# Side-chain substitutions in a minibinder against NPr

The target is the bacterial phosphocarrier protein NPr: MQRRTVQVTNRLGLHARAAAKLVQVANRFQSAITLARSDTGQTADAKSILGVLLLAASAGTHLDVTTSGEDEMEAIEAICRLIESKFGEEEGRPGS

The starting design is an 86-residue minibinder: SVGMAFDLLDMALRSAGIPGMEEPIRRIERRLREVLEEPFSREERREVRELAEAMVESVREERSMFEEETAEDLLAFLNEVIRRLQ

A model of the two together, with the target as the first chain:
């Protein structure tokens, strides 16, 4: 089991587009992936778009990410990187 | 805009979980059909389609959160969106 806390820092938080990206990344892994709001303890299955949207995680919200399964290390790294990169919404690349 | 498509799908899903929202849901669905007439890039179409697919899965998994007719109507609409974006 892996556990890490990350902060949502993109301006719109876990809005519909960000939530969709999170669910798509989570579905790549066999591990169980749980998100929990640090402030309220509310949890969601990261593979459930309804659950993720209902967390209503705004900018500034800390999320506890828990992964459990054979690919738990890869899963927690991918989920946390996505959140830390602001769901790829502000990524710039040369030649893009 | 594609951002509006995401927001309208989110609003439709949330509204479907609330009793008595049939008229607001119909308005959301009409607006989304209009938004989907806009030219989206291949990536944007895929992103919106994937959200709708994830919503179908959530509605099926959490069927008890919805009145039966509401769930059926929402699933029919979500599948229409998926077909239009293939």
């Amino acid at each position: 089991m892996q556990r890490r806390t990350v902060q949502v820092t993109n301006r719109l938080g876990l809005h519909a587009r960000a939530a969709a990206k999170l669910v798509q990344v989570a579905n790549r892994f066999q591990s169980a992936i749980t998100l929990a709001r640090s402030d309220t303890g509310q949890t969601a299955d990261a593979k459930s778009i309804l659950g993720v949207l209902l967390l209503a995680a705004s900018a500034g919200t800390h999320l506890d990410v828990t992964t459990s399964g054979e690919d738990e290390m890869e899963a927690i790294e991918a989920i946390c990187r996505l959140i830390e990169s602001k769901f790829g919404e502000e990524e710039g690349r040369p030649g893009s | 805009s594609v951002g509006m498509a995401f927001d309208l799908l989110d609003m439709a899903l949330r509204s479907a979980g609330i009793p008595g929202m049939e008229e607001p849901i119909r308005r959301i669905e009409r607006r989304l059909r209009e938004v989907l007439e806009e030219p989206f890039s291949r990536e944007e179409r895929r992103e919106v389609r994937e959200l709708a697919e994830a919503m179908v899965e959530s509605v099926r998994e959490e069927r008890s959160m919805f009145e039966e007719e509401t769930a059926e109507d929402l699933l029919a609409f979500l599948n229409e969106v998926i077909r239009r974006l293939q």

The site on NPr is mostly helical. One stretch supplies A16, R17, A20, K21, V23, Q24 and N27, and another supplies the hydrophobic I49, L50, L53 and L54, with S48 in the adjoining loop. The binder meets this surface with helix 1, helix 3 and the loop after helix 3.

All structures and outcomes here are computer predictions of binding, with nothing measured. Each step alters the working design, meaning the best so far, and is compared with it.

## 1. Positions 6 and 51

What happens with F to I at position 6 and L to E at position 51?

The variant ranks far lower. In the working design, the binder's F6 rests against target A16 and R17, and its L51 against target A20 and I49. The variant cannot be placed reliably on NPr. Burying a carboxylate beside nonpolar residues is a plausible cause, but the two substitutions are not separated here.

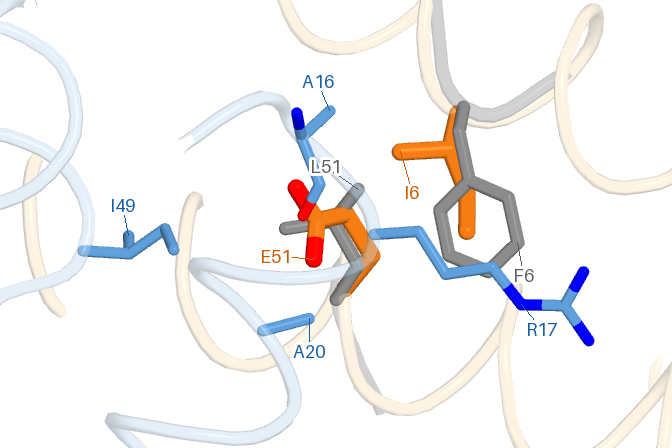
F to I at position 6 and L to E at position 51, overlaid on the earlier pose, with old side chains gray, new ones orange and target A16, R17, A20 and I49 blue. Dashes in these pictures mark polar contacts in a single prediction; the text goes by what most predictions agree on, which may be fewer bonds.

## 2. Positions 50 and 55

How does the design fare with E to Y at position 50 and M to D at position 55?

The pair is predicted to be severely damaging. Beforehand, helix 3 sets E50 against target Q24 and M55 against target I49; afterward, no dependable binding arrangement emerges. Aspartate is a poor partner for isoleucine, though the bulky tyrosine could also be responsible.

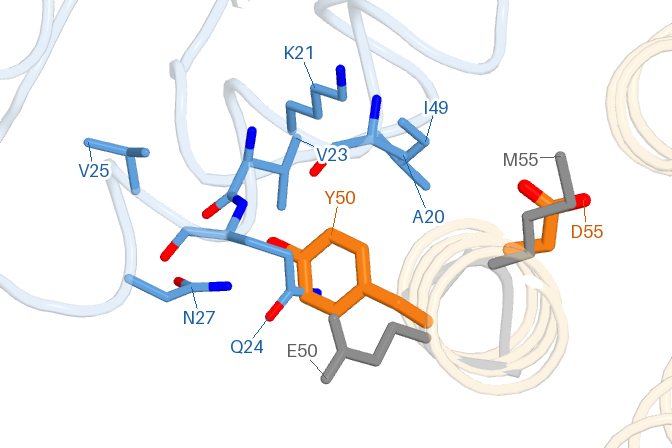
E to Y at position 50 and M to D at position 55, overlaid on the earlier pose, near target residues including Q24 and I49.

## 3. Position 2

What does V to D at position 2 do?

It is expected to reduce affinity greatly. The binder's V2 only grazes target R17, yet with aspartate the binder's placement becomes uncertain. So faint a contact does not explain so large an effect.

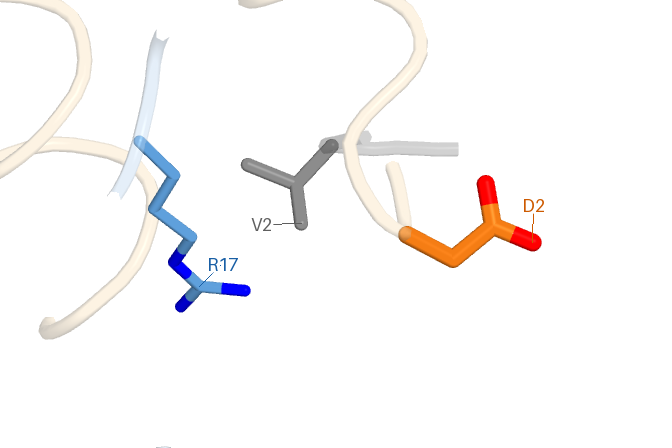
V to D at position 2, overlaid on the earlier pose, with target R17.

## 4. Position 14

What follows from R to F at position 14?

The design ranks much lower. From helix 1, R14 lies against target L53 and hydrogen bonds to its backbone. Phenylalanine cannot donate that bond and finds no lasting contact of its own, which probably leaves this part of the helix unanchored.

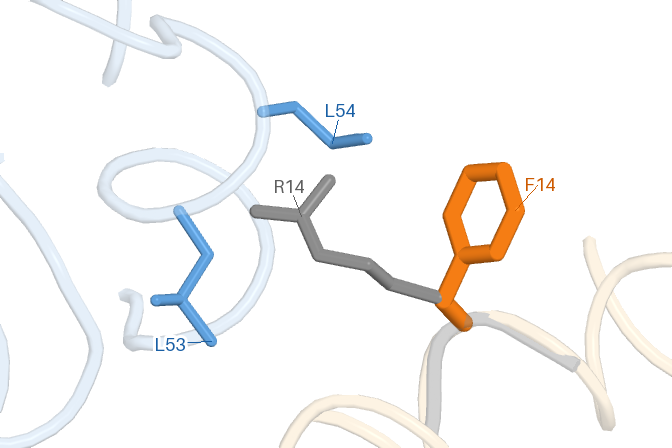
R to F at position 14, with target L53 and L54.

## 5. Position 47

How does E to D at position 47 compare?

A large reduction in affinity is expected. E47, on helix 3, forms a salt bridge with target R17, and aspartate, one carbon shorter, apparently cannot reach. The binder's E50 also leaves target Q24, and a new hydrogen bond from its E62 to target S48 does not compensate.

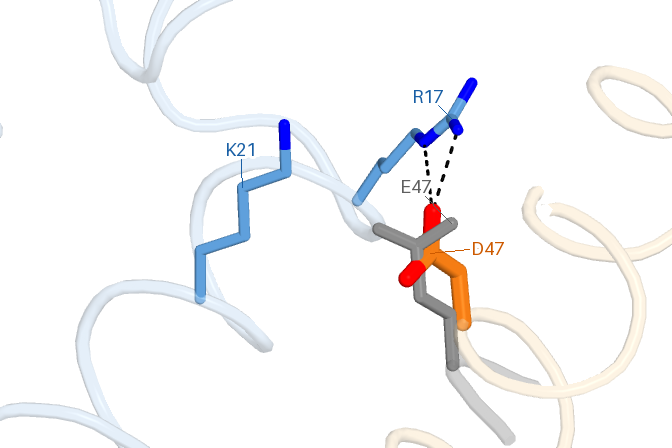
E to D at position 47, with target R17 and K21.

## 6. Position 57

What comes of E to K at position 57?

The variant ranks higher and becomes the working design. E57, on helix 3, has no stable partner on NPr, while lysine brushes target N27 and K47. In the binder's loop, E62 gains a hydrogen bond to target S48 and F66 settles against target L50, so the benefit may be largely indirect.

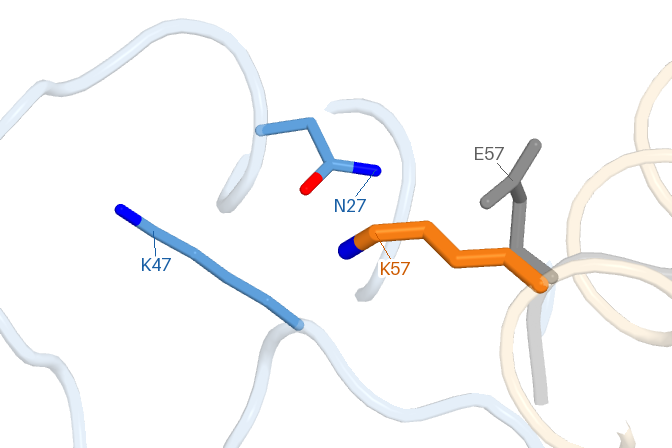
E to K at position 57, with target N27 and K47.

## 7. Position 10

What is the effect of D to Q at position 10?

It is predicted to be damaging. Glutamine keeps this helix 1 position against target A16 and L53 and adds a hydrogen bond to the A16 backbone. However, the binder's R14 loses both its bond to target L53 and its packing there. The new bond seems worth less than the neighboring contacts lost.

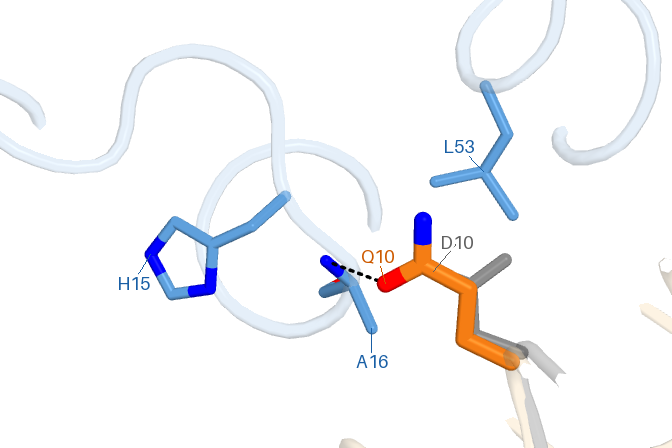
D to Q at position 10, with target H15, A16 and L53.

## 8. Position 44

Where does E to Q at position 44 rank?

It ranks lower. E44, on helix 3, lies just within reach of target R17, and glutamine makes no persistent contact. Opposite charges attract without close packing, so removing the negative charge may weaken a longer-range pull on the arginine.

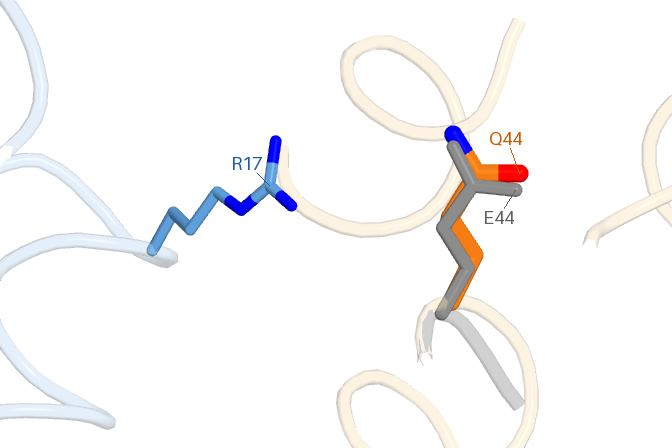
E to Q at position 44, with target R17.

## 9. Position 54

What happens with A to L at position 54?

The substitution is expected to enhance affinity and is carried forward. From helix 3, alanine reaches only target I49, whereas leucine also meets A20 and V23. It appears to fill a hydrophobic space between the two stretches of the site.

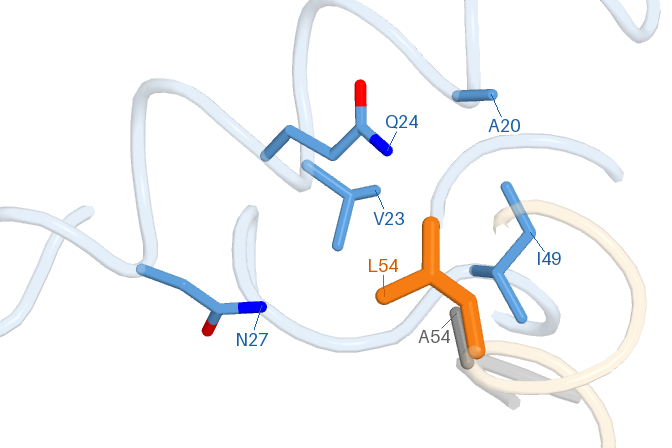
A to L at position 54, with target A20, V23, Q24, N27 and I49.

## 10. Position 54

What about L to I at position 54?

This ranks far lower, so leucine stays. Isoleucine still meets target A20, V23 and I49 and adds Q24, but the binder's S58 loses its hydrogen bonds to the backbone of target I49 and L50. Isoleucine branches closer to the main chain, which may change how helix 3 sits and draw the serine away.

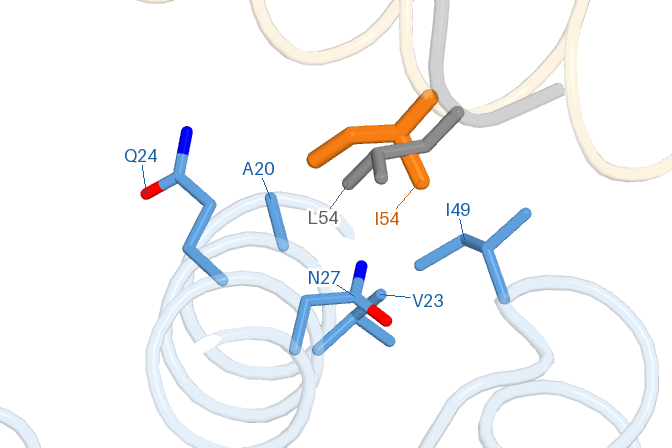
L to I at position 54, with target A20, V23, Q24, N27 and I49.

## 11. Position 67

How does the design respond to E to S at position 67?

Its rank is essentially unchanged, and serine is not kept. Neither side chain at this binder loop position engages NPr consistently, which fits the neutral result.

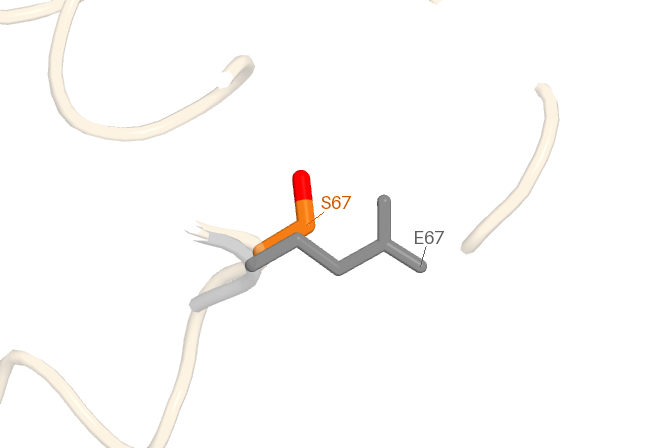
E to S at position 67, with no target residue close enough to draw.

## 12. Positions 17 and 69

What do G to T at position 17 and E to K at position 69 do together?

They are predicted to be advantageous, and both enter the working design. On helix 1, T17 leans on target L50, where glycine had no lasting contact. Position 69, on helix 4, has no regular target partner before or after. The added packing is the visible explanation, but neither substitution is tested alone.

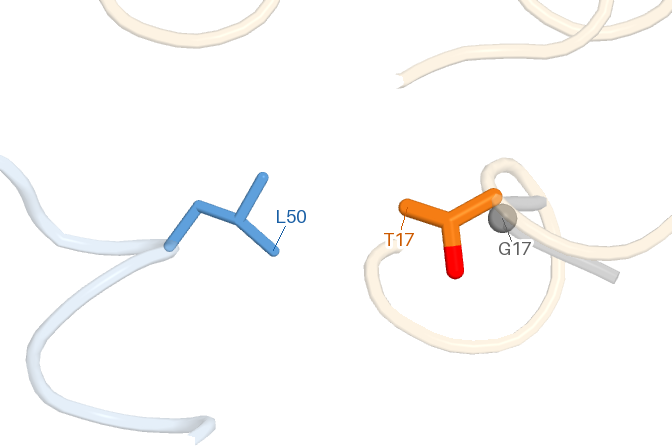
G to T at position 17, with target L50.

## 13. Position 58

What follows from S to M at position 58?

Affinity is expected to fall sharply. In the working design, S58 on helix 3 hydrogen bonds to the backbone of target L50; with methionine, the complex cannot be modelled with confidence. Methionine lacks the hydroxyl and is probably too large for such a close approach.

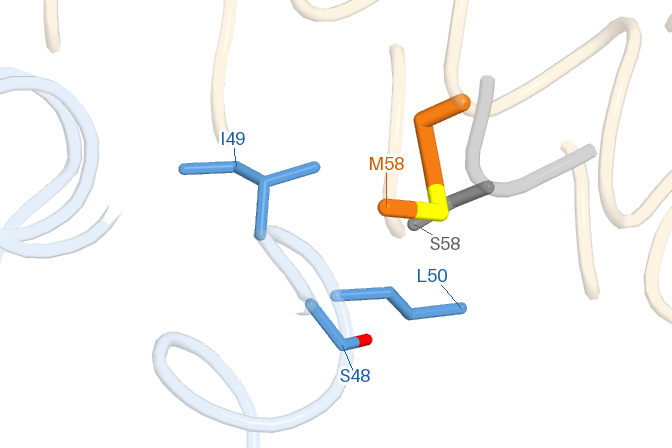
S to M at position 58, with target S48, I49 and L50.

## 14. Position 14

How does R to L at position 14 fare?

It is predicted to be tolerated, without a gain, so arginine remains. Leucine gives up the bond and packing at target L53 but rests against target L54. Since phenylalanine held neither in step 4, this position seems to need some grip on the target, though not necessarily a hydrogen bond.

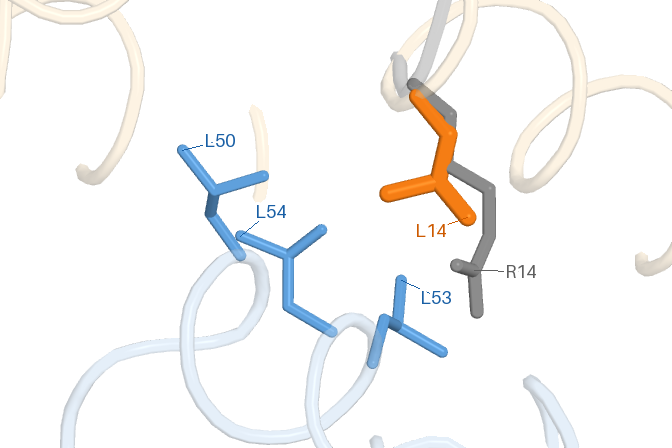
R to L at position 14, with target L50, L53 and L54.

## 15. Position 10

What is the effect of D to I at position 10?

The variant ranks far lower. The binder's D10 now contacts only target L53, and isoleucine adds A16. Meanwhile, the binder's R14 stops packing against target L53, and its L51 leaves target A20. Both replacements for D10 disturb R14, suggesting that aspartate helps position the arginine one helical turn away.

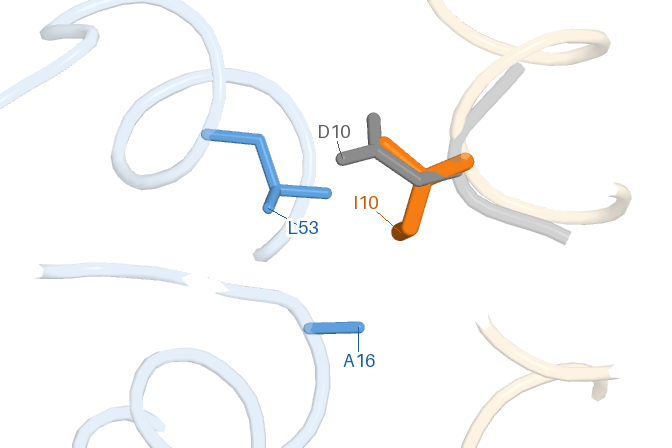
D to I at position 10, with target A16 and L53.

## 16. Position 6

What comes of F to D at position 6?

The rank holds about level, and phenylalanine is retained. Packing against target A16 and R17 gives way to a salt bridge with R17. The binder's E47 also gains packing against that arginine, while its L51 loses target A20. The gains and losses appear to cancel.

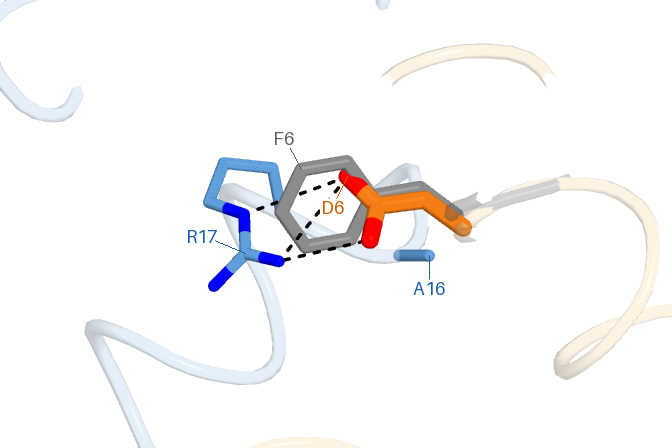
F to D at position 6, with target A16 and R17.

## 17. Position 51

How does L to T at position 51 compare?

Little change in affinity is expected, and leucine stays. The smaller threonine keeps contact with target A20 but loses I49, perhaps at little cost because the binder's L54 also covers I49. Unlike the glutamate of step 1, it brings no charge to this nonpolar patch.

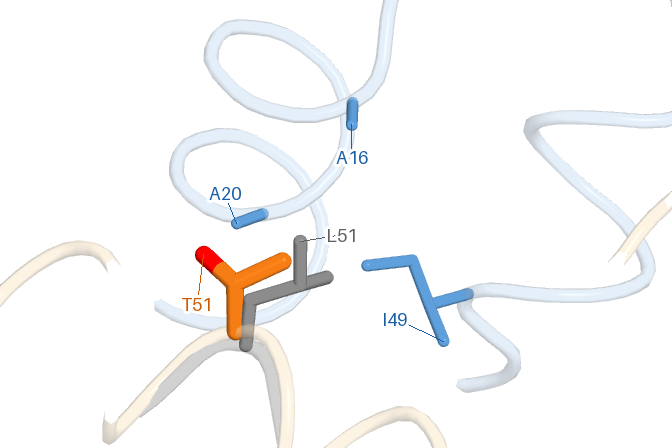
L to T at position 51, with target A16, A20 and I49.

## 18. Position 27

What does R to E at position 27 do?

The charge reversal is predicted to be tolerated, but it offers no advantage and is not adopted. The position lies on the binder's helix 2, where neither residue makes sustained contact with NPr.

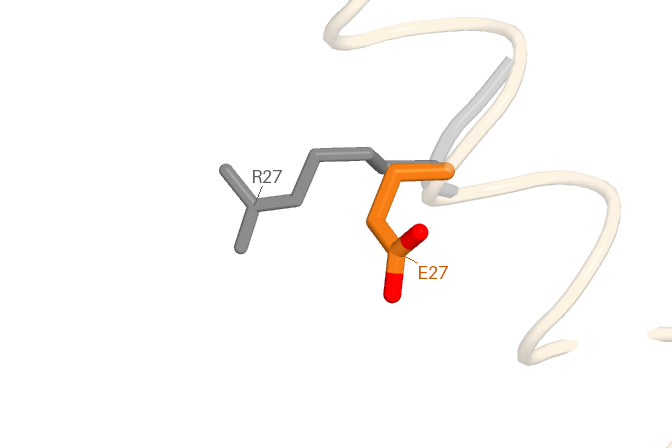
R to E at position 27, with no target residue close enough to draw.

## The final design

The best design overall comes from step 12 and ranks far higher than the start. It carries G to T at position 17, A to L at position 54, E to K at position 57 and E to K at position 69, and its interface is predicted with confidence.

Its sequence is: SVGMAFDLLDMALRSATIPGMEEPIRRIERRLREVLEEPFSREERREVRELAELMVKSVREERSMFEEKTAEDLLAFLNEVIRRLQ

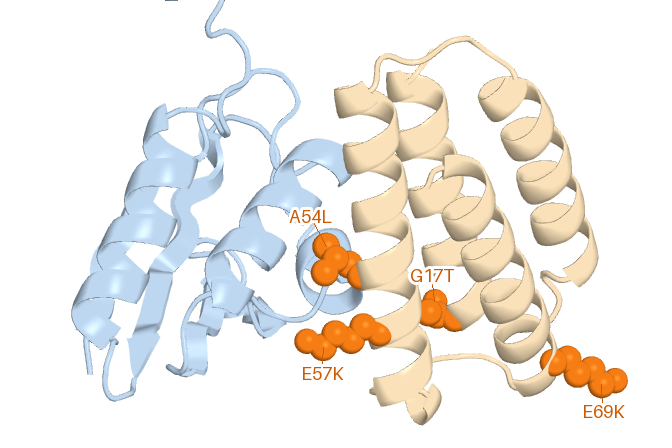
The final complex, with NPr pale blue, the binder pale orange and side chains that differ from the start as orange spheres.

## What does NPr want from a binder?

The predictions favor well-fitted nonpolar cover for the target's hydrophobic patch. Leucine at binder position 54 spans target A20, V23 and I49, while binder L13, T17, M65 and F66 gather around target L50. Position 51 accepts leucine or threonine.

They also favor precise polar contacts: a small serine at position 58 for the backbone of target L50, and a glutamate at position 47 long enough to reach target R17, with the binder's E44 nearby. Binder E50 and E62 bond to target Q24 and S48, and lysine is preferred to glutamate at position 57. On helix 1, position 10 does best as aspartate, position 6 takes phenylalanine or aspartate, and position 14 takes arginine or leucine.

The predictions disfavor isoleucine at position 54, methionine at 58, phenylalanine at 14 and aspartate at 2 or 47. Acidic residues facing target I49 also look risky, although they appear only in paired substitutions. An added contact is a poor trade when it dislodges a neighboring anchor.